The binder covered a patch of a universal stress protein from an unclassified Euryarchaeota organism, where helices run beside exposed strands and hydrophobic side chains lie among charged ones. Every structure and binding outcome described here was computed, and none came from an experiment.

Target sequence: MGSILVGYDGSESSKKALEKAVTLLKENDELIVISVVPSPDDKEFTIIDSDLSVANAQSQVNSAIAGLKESGINIIGIVRKGDIADEILKIGKEMNCDLIVIGHKGVSKIGKFMLGSVAEKVVRYASRPVLVVR

Starting antibody Fv: VH: EVQLVESGGGLVQPGRSLRLSCAASGFRFFLYYMHWVRQVPGKGLEWVSGINQNLDETGYVKSVKGRFTISRDNAKNSLYLQMNSLRAEDTALYYCVKRDYYIVSDDELDSWGQGTLVTVSS VL: DIQMTQSPSTLSASVGDRVTITCRASQSIYDYLAWYQQKPGKAPKFLIYKASNLQRGTPSRFSGSGDGTEFSLTISSLQPDDFATYYCLEELFSFLTFGQGTKVEIK

Modelled complex:
């Protein structure tokens, strides 16, 4: 009995990460899907904009996991606000996850050879195995 | 079987302090936003304060800002409300509230304790 | 910042009546609205989430509707167990804003 944590933001990369994590589940494993809404560091941050972003992320996570719950997978969706990598690492530790699965966030510069900043930070600082899905 | 048990209420004089506690069980406490909501007997519900999972975002209703402090101890599954400089208008039944807004689960979305009564009078 | 206004404040009705309670938000909350029922001496009981979804255990005579700023709770055929105070709550924001309540009394 174990647990896999998946970072999810609705991107194609994160959808592939979720699909891959499902294939790795063993009997009675828990799949934990986390979406992190980045906190603006702007002094003019509005509560309304932040709460709308959280509500949208919740809807996105609920949509992503609904079919998996119907198929009998032991799954929970989680939304957080904060630094994306930090929140993923915190949940991975607090829930004692066996594996963290994240997408490769190729960016504008030849993304095939570079990890996105979130994936790089998670790989660097995780105390648990990390799988980056391309 | 979510359970939220409030304690620490009582009769106090204006200007004094009380500390409310809420003991939580039956769920993974550290995953949830937690709130205090109060109700003057015979009147409506008023949100008092809330705290996120990471303890880095707190909110207060204007009438208690600067006087009340919400806190939590995730290792002890406990939520607290420190109430300083109490006033007569703070007299109410105080509920501990678990909110499932950010978590998808088969259980009830929100859970409430039974409340602890705070009476502020001279 | 957001205000939730319920009407009426008090509603007198008989068993079997259809009753409707309304809730208005001071700005759009989309469909993020909940309804609660409270009886004297008891904690509020969750009835409806996301404007129209019945919580597990809520009788089918209850229904909710609306989006944006205008919402309603309807009890299709009032039962003796339904005499209580009803509150709306916006679910969009991290702080909680309740309507002032609607007391449903026996006529």
């Amino acid at each position: 009995m174990g647990s896999i944590l998946v970072g999810y933001d609705g991107s194609e990369s994160s959808k592939k990460a979720l699909e891959k994590a499902v294939t790795l589940l063993k009997e009675n494993d828990e799949l934990i899907v986390i979406s992190v809404v980045p906190s603006p560091d702007d002094k003019e941050f509005t509560i309304i904009d932040s709460d709308l972003s959280v509500a949208n992320a919740q809807s996105q996570v609920n949509s992503a996991i609904a079919g998996l719950k119907e198929s009998g997978i032991n799954i929970i969706g989680i939304v957080r606000k904060g630094d994306i990598a930090d929140e993923i690492l915190k949940i991975g530790k607090e829930m004692n996850c066996d594996l963290i699965v994240i997408g490769h966030k190729g960016v504008s510069k030849i993304g095939k050879f570079m990890l996105g900043s979130v994936a790089e930070k998670v790989v660097r600082y995780a105390s648990r195995p990390v799988l980056v899905v391309r | 079987e979510v359970q939220l048990v409030e304690s620490g209420g009582g009769l106090v004089q204006p200007g004094r302090s009380l500390r409310l506690s809420c003991a939580a069980s039956g769920f993974r406490f550290f995953l949830y936003y937690m709130h205090w909501v109060r109700q003057v007997p015979g009147k409506g519900l008023e949100w008092v304060s809330g705290i996120n999972q990471n303890l880095d975002e707190t909110g207060y209703v204007k009438s208690v800002k600067g006087r009340f402090t919400i806190s939590r101890d995730n290792a002890k599954n406990s939520l607290y409300l420190q109430m300083n400089s109490l006033r007569a208008e703070d007299t109410a039944l105080y509920y501990c509230v678990k909110r499932d807004y950010y978590i998808v689960s088969d259980d009830e979305l929100d859970s409430w304790g039974q409340g602890t009564l705070v009476t502020v009078s001279s | 910042d957001i205000q939730m206004t319920q009407s009426p404040s008090t509603l007198s009705a008989s068993v079997g009546d259809r009753v409707t309670i309304t809730c208005r938000a001071s700005q759009s909350i989309y469909d993020y609205l909940a309804w609660y029922q409270q009886k004297p001496g008891k904690a509020p009981k969750f009835l409806i989430y996301k404007a129209s979804n019945l919580q597990r255990g809520t009788p089918s005579r209850f229904s909710g509707s609306g989006d944006g700023t205008e919402f309603s709770l309807t009890i299709s055929s009032l039962q003796p167990d339904d005499f209580a105070t009803y509150y709306c709550l916006e679910e969009l924001f991290s702080f909680l804003t309740f309507g002032q309540g609607t007391k449903v009394e026996i006529k």

Numbering runs sequentially along each chain. Binder residues are marked VH or VL, and unmarked residues belong to the target. Each step was compared with the parent, the best design up to that point.

At the outset, the VH CDR3 loop lay along a target strand, with backbone hydrogen bonds from VH Tyr102 to Val79 and from VH Val104 to Gly77. VH CDR1 covered Met95, while VL touched the helical stretch from Ile48 to Ala55.

The first step made VH Asn54Asp + Ser105Asp + Asp106Tyr, and the variant was predicted to bind tighter than the parent. VH Asp54 traded a hydrogen bond to Glu87 for a salt bridge with Lys90, despite the like charge of Glu87 nearby. VH positions 105 and 106 had only grazed Lys69, but now the aspartate paired with it and the tyrosine rested on Asn62. Any of these could have helped, and all were carried forward.

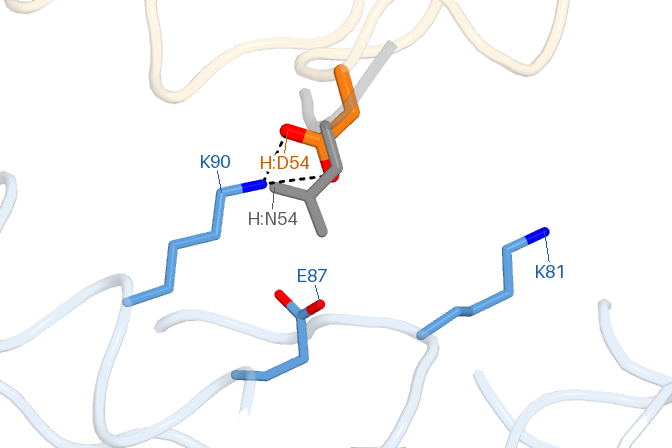
VH Asn54Asp is shown near Lys81, Glu87 and Lys90, with the old side chain gray, the new one orange and target residues blue. Dashes in these pictures mark polar contacts in a single prediction; some don't hold up in repeat predictions, and the text doesn't count them.

With VH Arg28Asn + Asp54Tyr, predicted binding deteriorated sharply. No reliable complex emerged, so the new contacts were unknown. The swaps removed the charges that had paired with Glu30 and Lys90, a plausible cause.

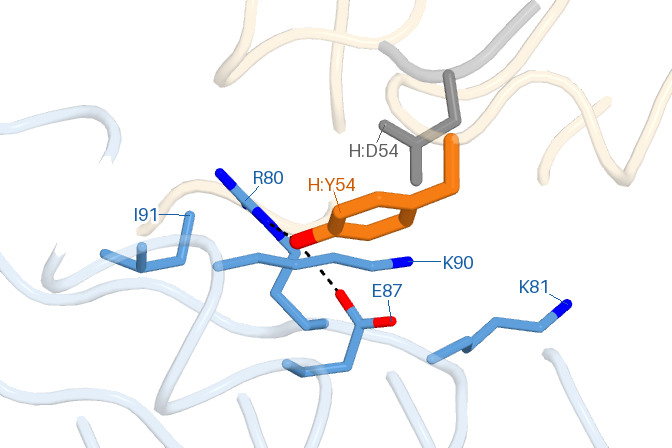
VH Asp54Tyr is shown with Arg80, Lys81, Glu87, Lys90 and Ile91.

Once VH Phe30Arg + VL Phe93Met was made, the modelled grip was far looser, and the binder could not be placed with confidence. The VH ring had lain against Glu94 and Met95, and the VL ring against Asp51. Flexible side chains may have been poor substitutes for those flat surfaces.

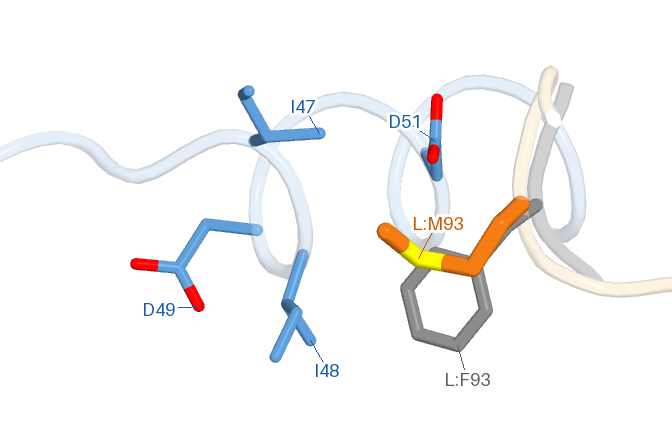
VL Phe93Met is shown with Ile47, Ile48, Asp49 and Asp51.

The VH Tyr101Ser + VL Leu92Met variant was predicted to bind much more weakly. The serine kept the backbone hydrogen bond to Gln58 but lost the ring's contact with Val54. The methionine still touched Leu52 and also reached Ala55, so suspicion fell mainly on the missing ring.

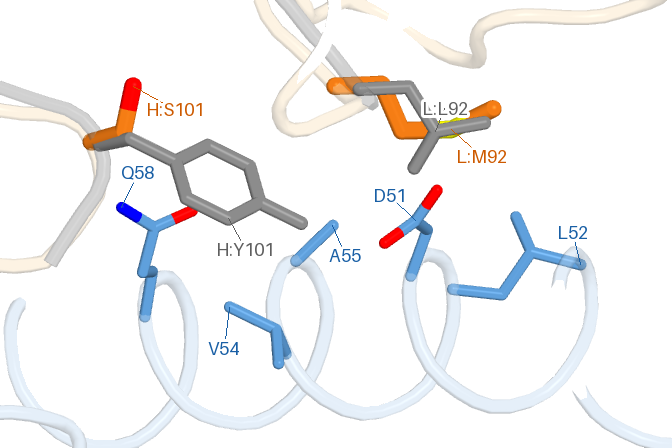
VL Leu92Met and VH Tyr101Ser are shown with Asp51, Leu52, Val54, Ala55 and Gln58.

For VH Val104Leu + Asp105Gly, computed binding declined. VH Val104 had nestled among Gln58, Val61, Asn62, Ile65 and Gly77, whereas the leucine found no lasting contact. The glycine gave up the salt bridge to Lys69, and the backbone bonds to Gly77 and Val79 both disappeared. The loop seemed to have slipped off the strand.

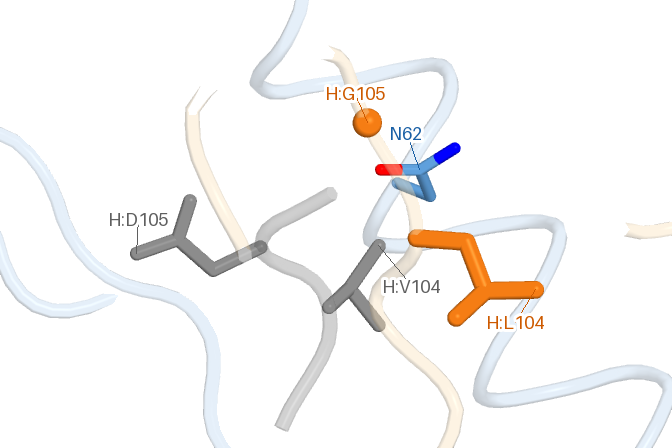
VH Val104Leu and Asp105Gly are shown near Asn62, with the old binder laid onto the new pose.

After VH Val104Tyr + VL Phe93His, the binder was expected to hold the target more loosely. The histidine still met Asp51, but the tyrosine touched only Asn62, and the same backbone bonds were lost. An aromatic ring was probably too large for the valine's niche.

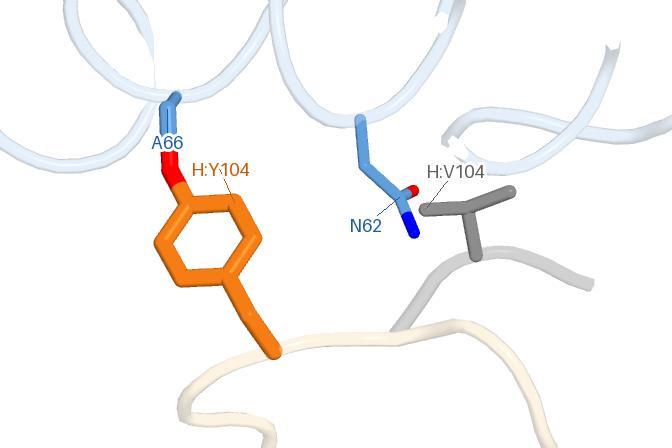
VH Val104Tyr is shown near Asn62 and Ala66, with the old binder laid onto the new pose.

Next came VH Asp54Lys + Leu55Gly + Asp107Asn + VL Tyr30Arg, predicted to bind about as well as the parent, which was kept. VH Lys54 paired with Glu87 and sat near Lys90, mirroring the aspartate, so this mixed patch appeared to accept either charge. VH Asn107 lost a salt bridge to Lys69, while VL Arg30 exchanged contact with Leu52 for a hydrogen bond to Asn56. VH position 55 had no stable contact either way.

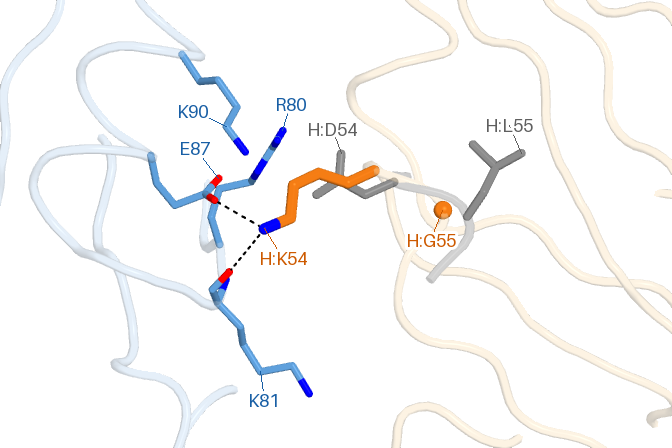
VH Asp54Lys and Leu55Gly are shown with Arg80, Lys81, Glu87 and Lys90.

With VH Arg28Asn + Ile103Arg + VL Leu92Ile + Phe93Tyr, predicted binding fell steeply, leaving no trustworthy pose. The partner of Glu30 was gone again, and a charge replaced the isoleucine that had covered Ile76 and Ile78. The VL swaps altered residues that had met Leu52 and Asp51, so the cause could not be narrowed down.

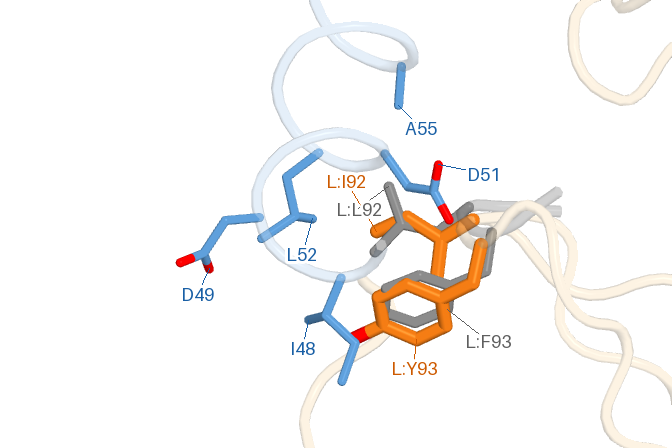
VL Leu92Ile and Phe93Tyr are shown with Ile48, Asp49, Asp51, Leu52 and Ala55.

VH Ile103Glu + Val104Ile loosened the modelled grip. The glutamate left Ile76 and Ile78 and only brushed Asn62 and Lys69. VH Ile104 lay on Ile78 instead of in the valine's niche, and the backbone bonds to the strand were lost. Either the charge or the extra bulk could have displaced the loop.

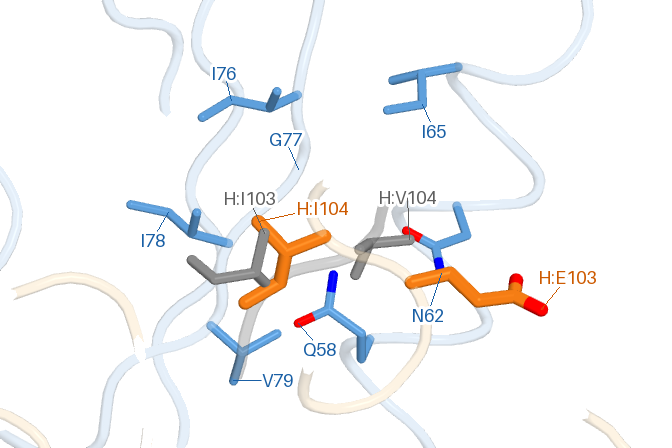
VH Val104Ile and Ile103Glu are shown with Gln58, Asn62, Ile65 and the strand from Ile76 to Val79.

The VH Ile103Val + VL Ser94Thr variant was predicted to bind tighter. The smaller valine stayed on Ile76, while VH Leu31 picked up Ile78. In the parent, VL Ser94 had scarcely reached Asp51, but the threonine hydrogen-bonded to it through both backbone and side chain, and VL Phe93 regained contact with Ile48. Threonine's branching may have helped orient its hydroxyl. Both swaps joined the parent.

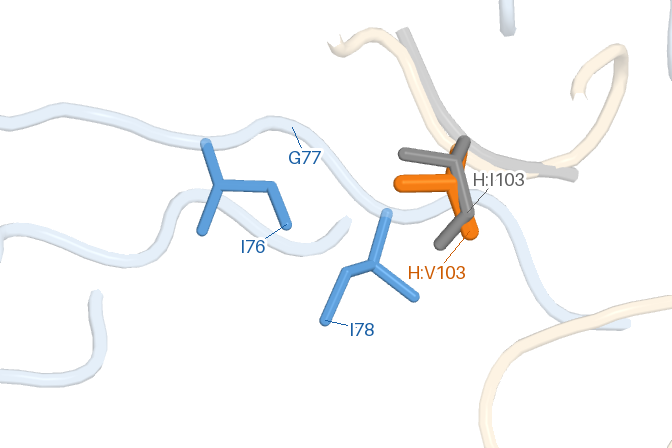
VH Ile103Val is shown with Ile76, Gly77 and Ile78.

For VH Glu57Gln + Tyr101Ser + VL Tyr30Thr, computed binding worsened. The neutral glutamine lost the salt bridge with Lys81. The serine made a backbone bond to Gln58 but no longer covered Val54 and Ala55, and the threonine lost touch with Leu52. Each swap gave up something that could have mattered.

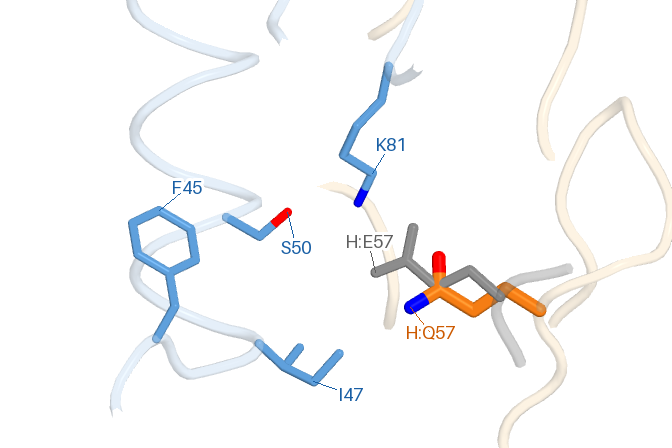
VH Glu57Gln is shown with Phe45, Ile47, Ser50 and Lys81.

Once VH Arg28Lys + Phe30Tyr + VL Leu92Gly + Thr94Ser was made, the expected grip was far weaker, with no dependable pose. The VH swaps were conservative but affected the residues covering Met95. In VL, glycine removed the side chain that had met Leu52, and serine undid the threonine at Asp51. Their separate effects were unknown.

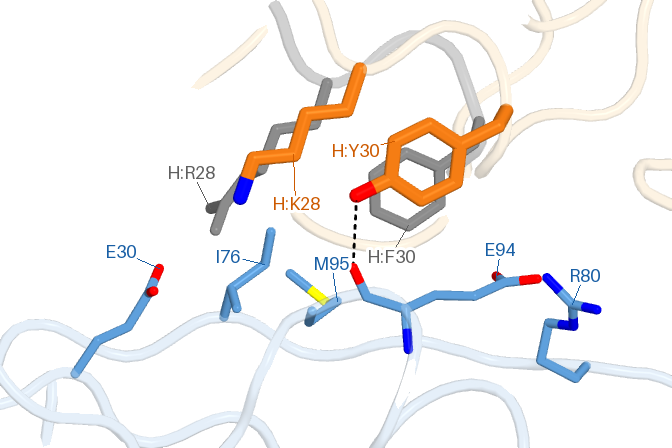
VH Phe30Tyr and Arg28Lys are shown with Glu30, Ile76, Arg80, Glu94 and Met95.

The VH Val104Asn + VL Tyr32Trp + Phe93Arg variant was predicted to bind far more weakly. The asparagine kept the backbone bond to Gly77 and hydrogen-bonded to Asn62, but lacked the valine's nonpolar contacts. The tryptophan lay on Gln58, without the tyrosine's hydrogen bond to the Ala55 backbone, and the arginine left Ile48 and Asp51. Keeping the bond to Gly77 was evidently not enough.

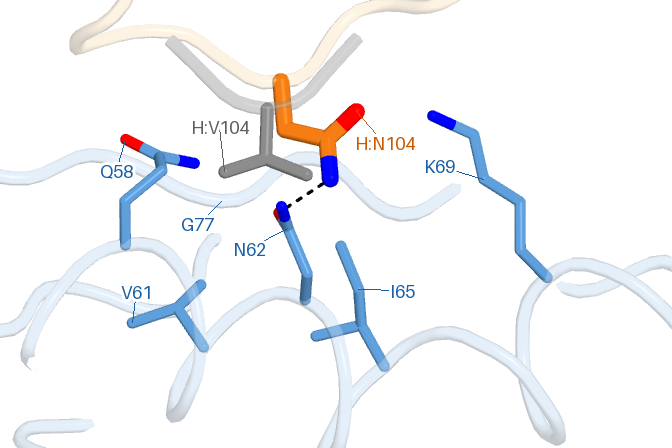
VH Val104Asn is shown with Gln58, Val61, Asn62, Ile65, Lys69 and Gly77.

With VH Asp54Leu + Val104Ala + VL Leu92Phe, predicted binding dropped severely, and no convincing complex formed. Leucine could not pair with Lys90, alanine probably underfilled the niche by Val61 and Ile65, and phenylalanine may have crowded Leu52.

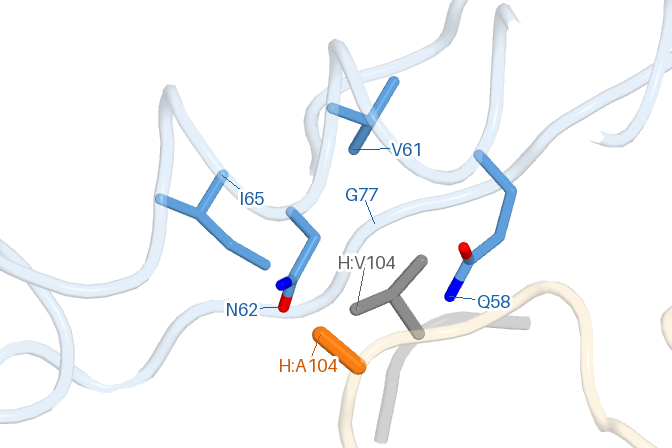
VH Val104Ala is shown with Gln58, Val61, Asn62, Ile65 and Gly77, with the variant laid onto the earlier design's pose.

VH Leu55Gly + Arg99Val + Asp100Asn + VL Tyr30Leu tightened the modelled grip. None of these VH positions held the target before or after, and the leucine only skimmed Leu52 and Ala55, where the tyrosine had rested on Leu52. Elsewhere, VH Tyr101 gained a hydrogen bond to the Ala55 backbone and VL Tyr32 gained one to Gln58, while VH Val103 lost Ile76 and VH Asp105 lost its salt bridge. The contacts did not clearly explain the gain, though the loops may have settled differently. This variant became the parent.

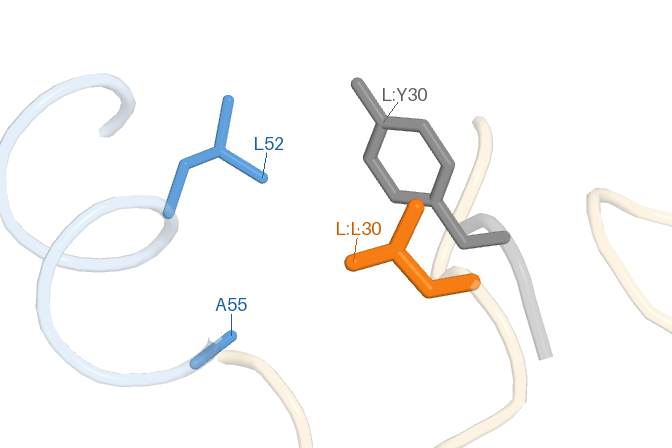
VL Tyr30Leu is shown with Leu52 and Ala55.

The VH Phe30Tyr + Tyr101Phe variant was predicted to bind about the same, so the parent stayed. VH Tyr30 still covered Glu94 and Met95. VH Phe101 lost the hydrogen bond to Ala55 but lay against Val54, Ala55 and Gln58, suggesting that the ring mattered more than its hydroxyl.

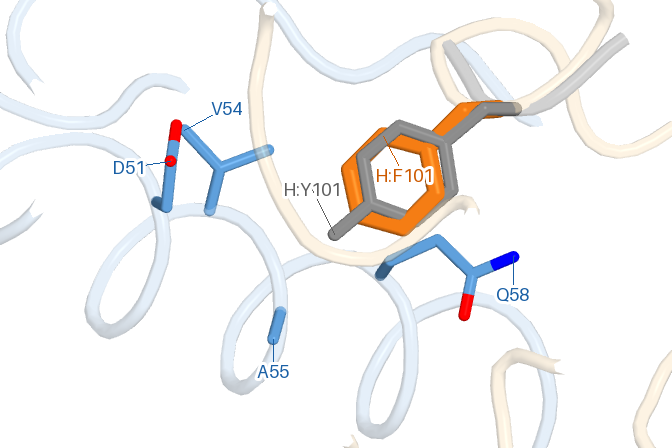
VH Tyr101Phe is shown with Asp51, Val54, Ala55 and Gln58.

The best design overall carried VH Asn54Asp + Leu55Gly + Arg99Val + Asp100Asn + Ile103Val + Ser105Asp + Asp106Tyr + VL Tyr30Leu + Ser94Thr. It was predicted to bind far better than the start, with a confidently modelled interface.

Final design: VH: EVQLVESGGGLVQPGRSLRLSCAASGFRFFLYYMHWVRQVPGKGLEWVSGINQDGDETGYVKSVKGRFTISRDNAKNSLYLQMNSLRAEDTALYYCVKVNYYVVDYDELDSWGQGTLVTVSS VL: DIQMTQSPSTLSASVGDRVTITCRASQSILDYLAWYQQKPGKAPKFLIYKASNLQRGTPSRFSGSGDGTEFSLTISSLQPDDFATYYCLEELFTFLTFGQGTKVEIK

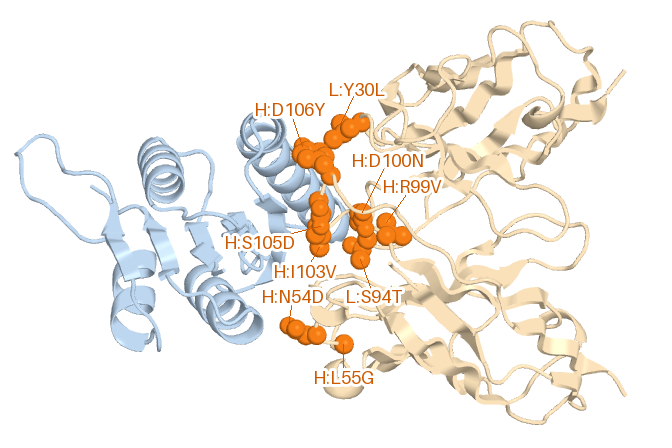
The whole final complex is shown with the target pale blue, the binder pale orange and the side chains that differ from the start as orange spheres.

Because swaps always came in groups, the lessons for single positions remained inferences. The predictions favored a VH CDR3 held against the strand by backbone bonds from VH Tyr102 and VH Val104, with that valine filling the niche beside Val61 and Ile65. Every variant that replaced it fared worse, whether with something larger, smaller or more polar. They also favored an aromatic ring at VH 101 over Val54, a small nonpolar residue at VH 103, and VH Arg28, an aromatic VH 30 and VH Leu31 around Met95.

Around that core, the models favored charged partners: VH Arg28 for Glu30, VH Glu57 for Lys81, an aspartate in VH CDR3 for Lys69, and VH Asp54 for Arg80 and Lys90, though lysine seemed tolerable there. Along the helices, they favored VH Tyr106 at Asn62, VL Tyr32 at Ala55 and Gln58, and VL Phe93 at Asp51, with leucine at VL 92 and threonine at VL 94. They argued against serine at VH 101, a charge at VH 103, bulky uncharged residues at VH 54, and losing the VH 28 arginine.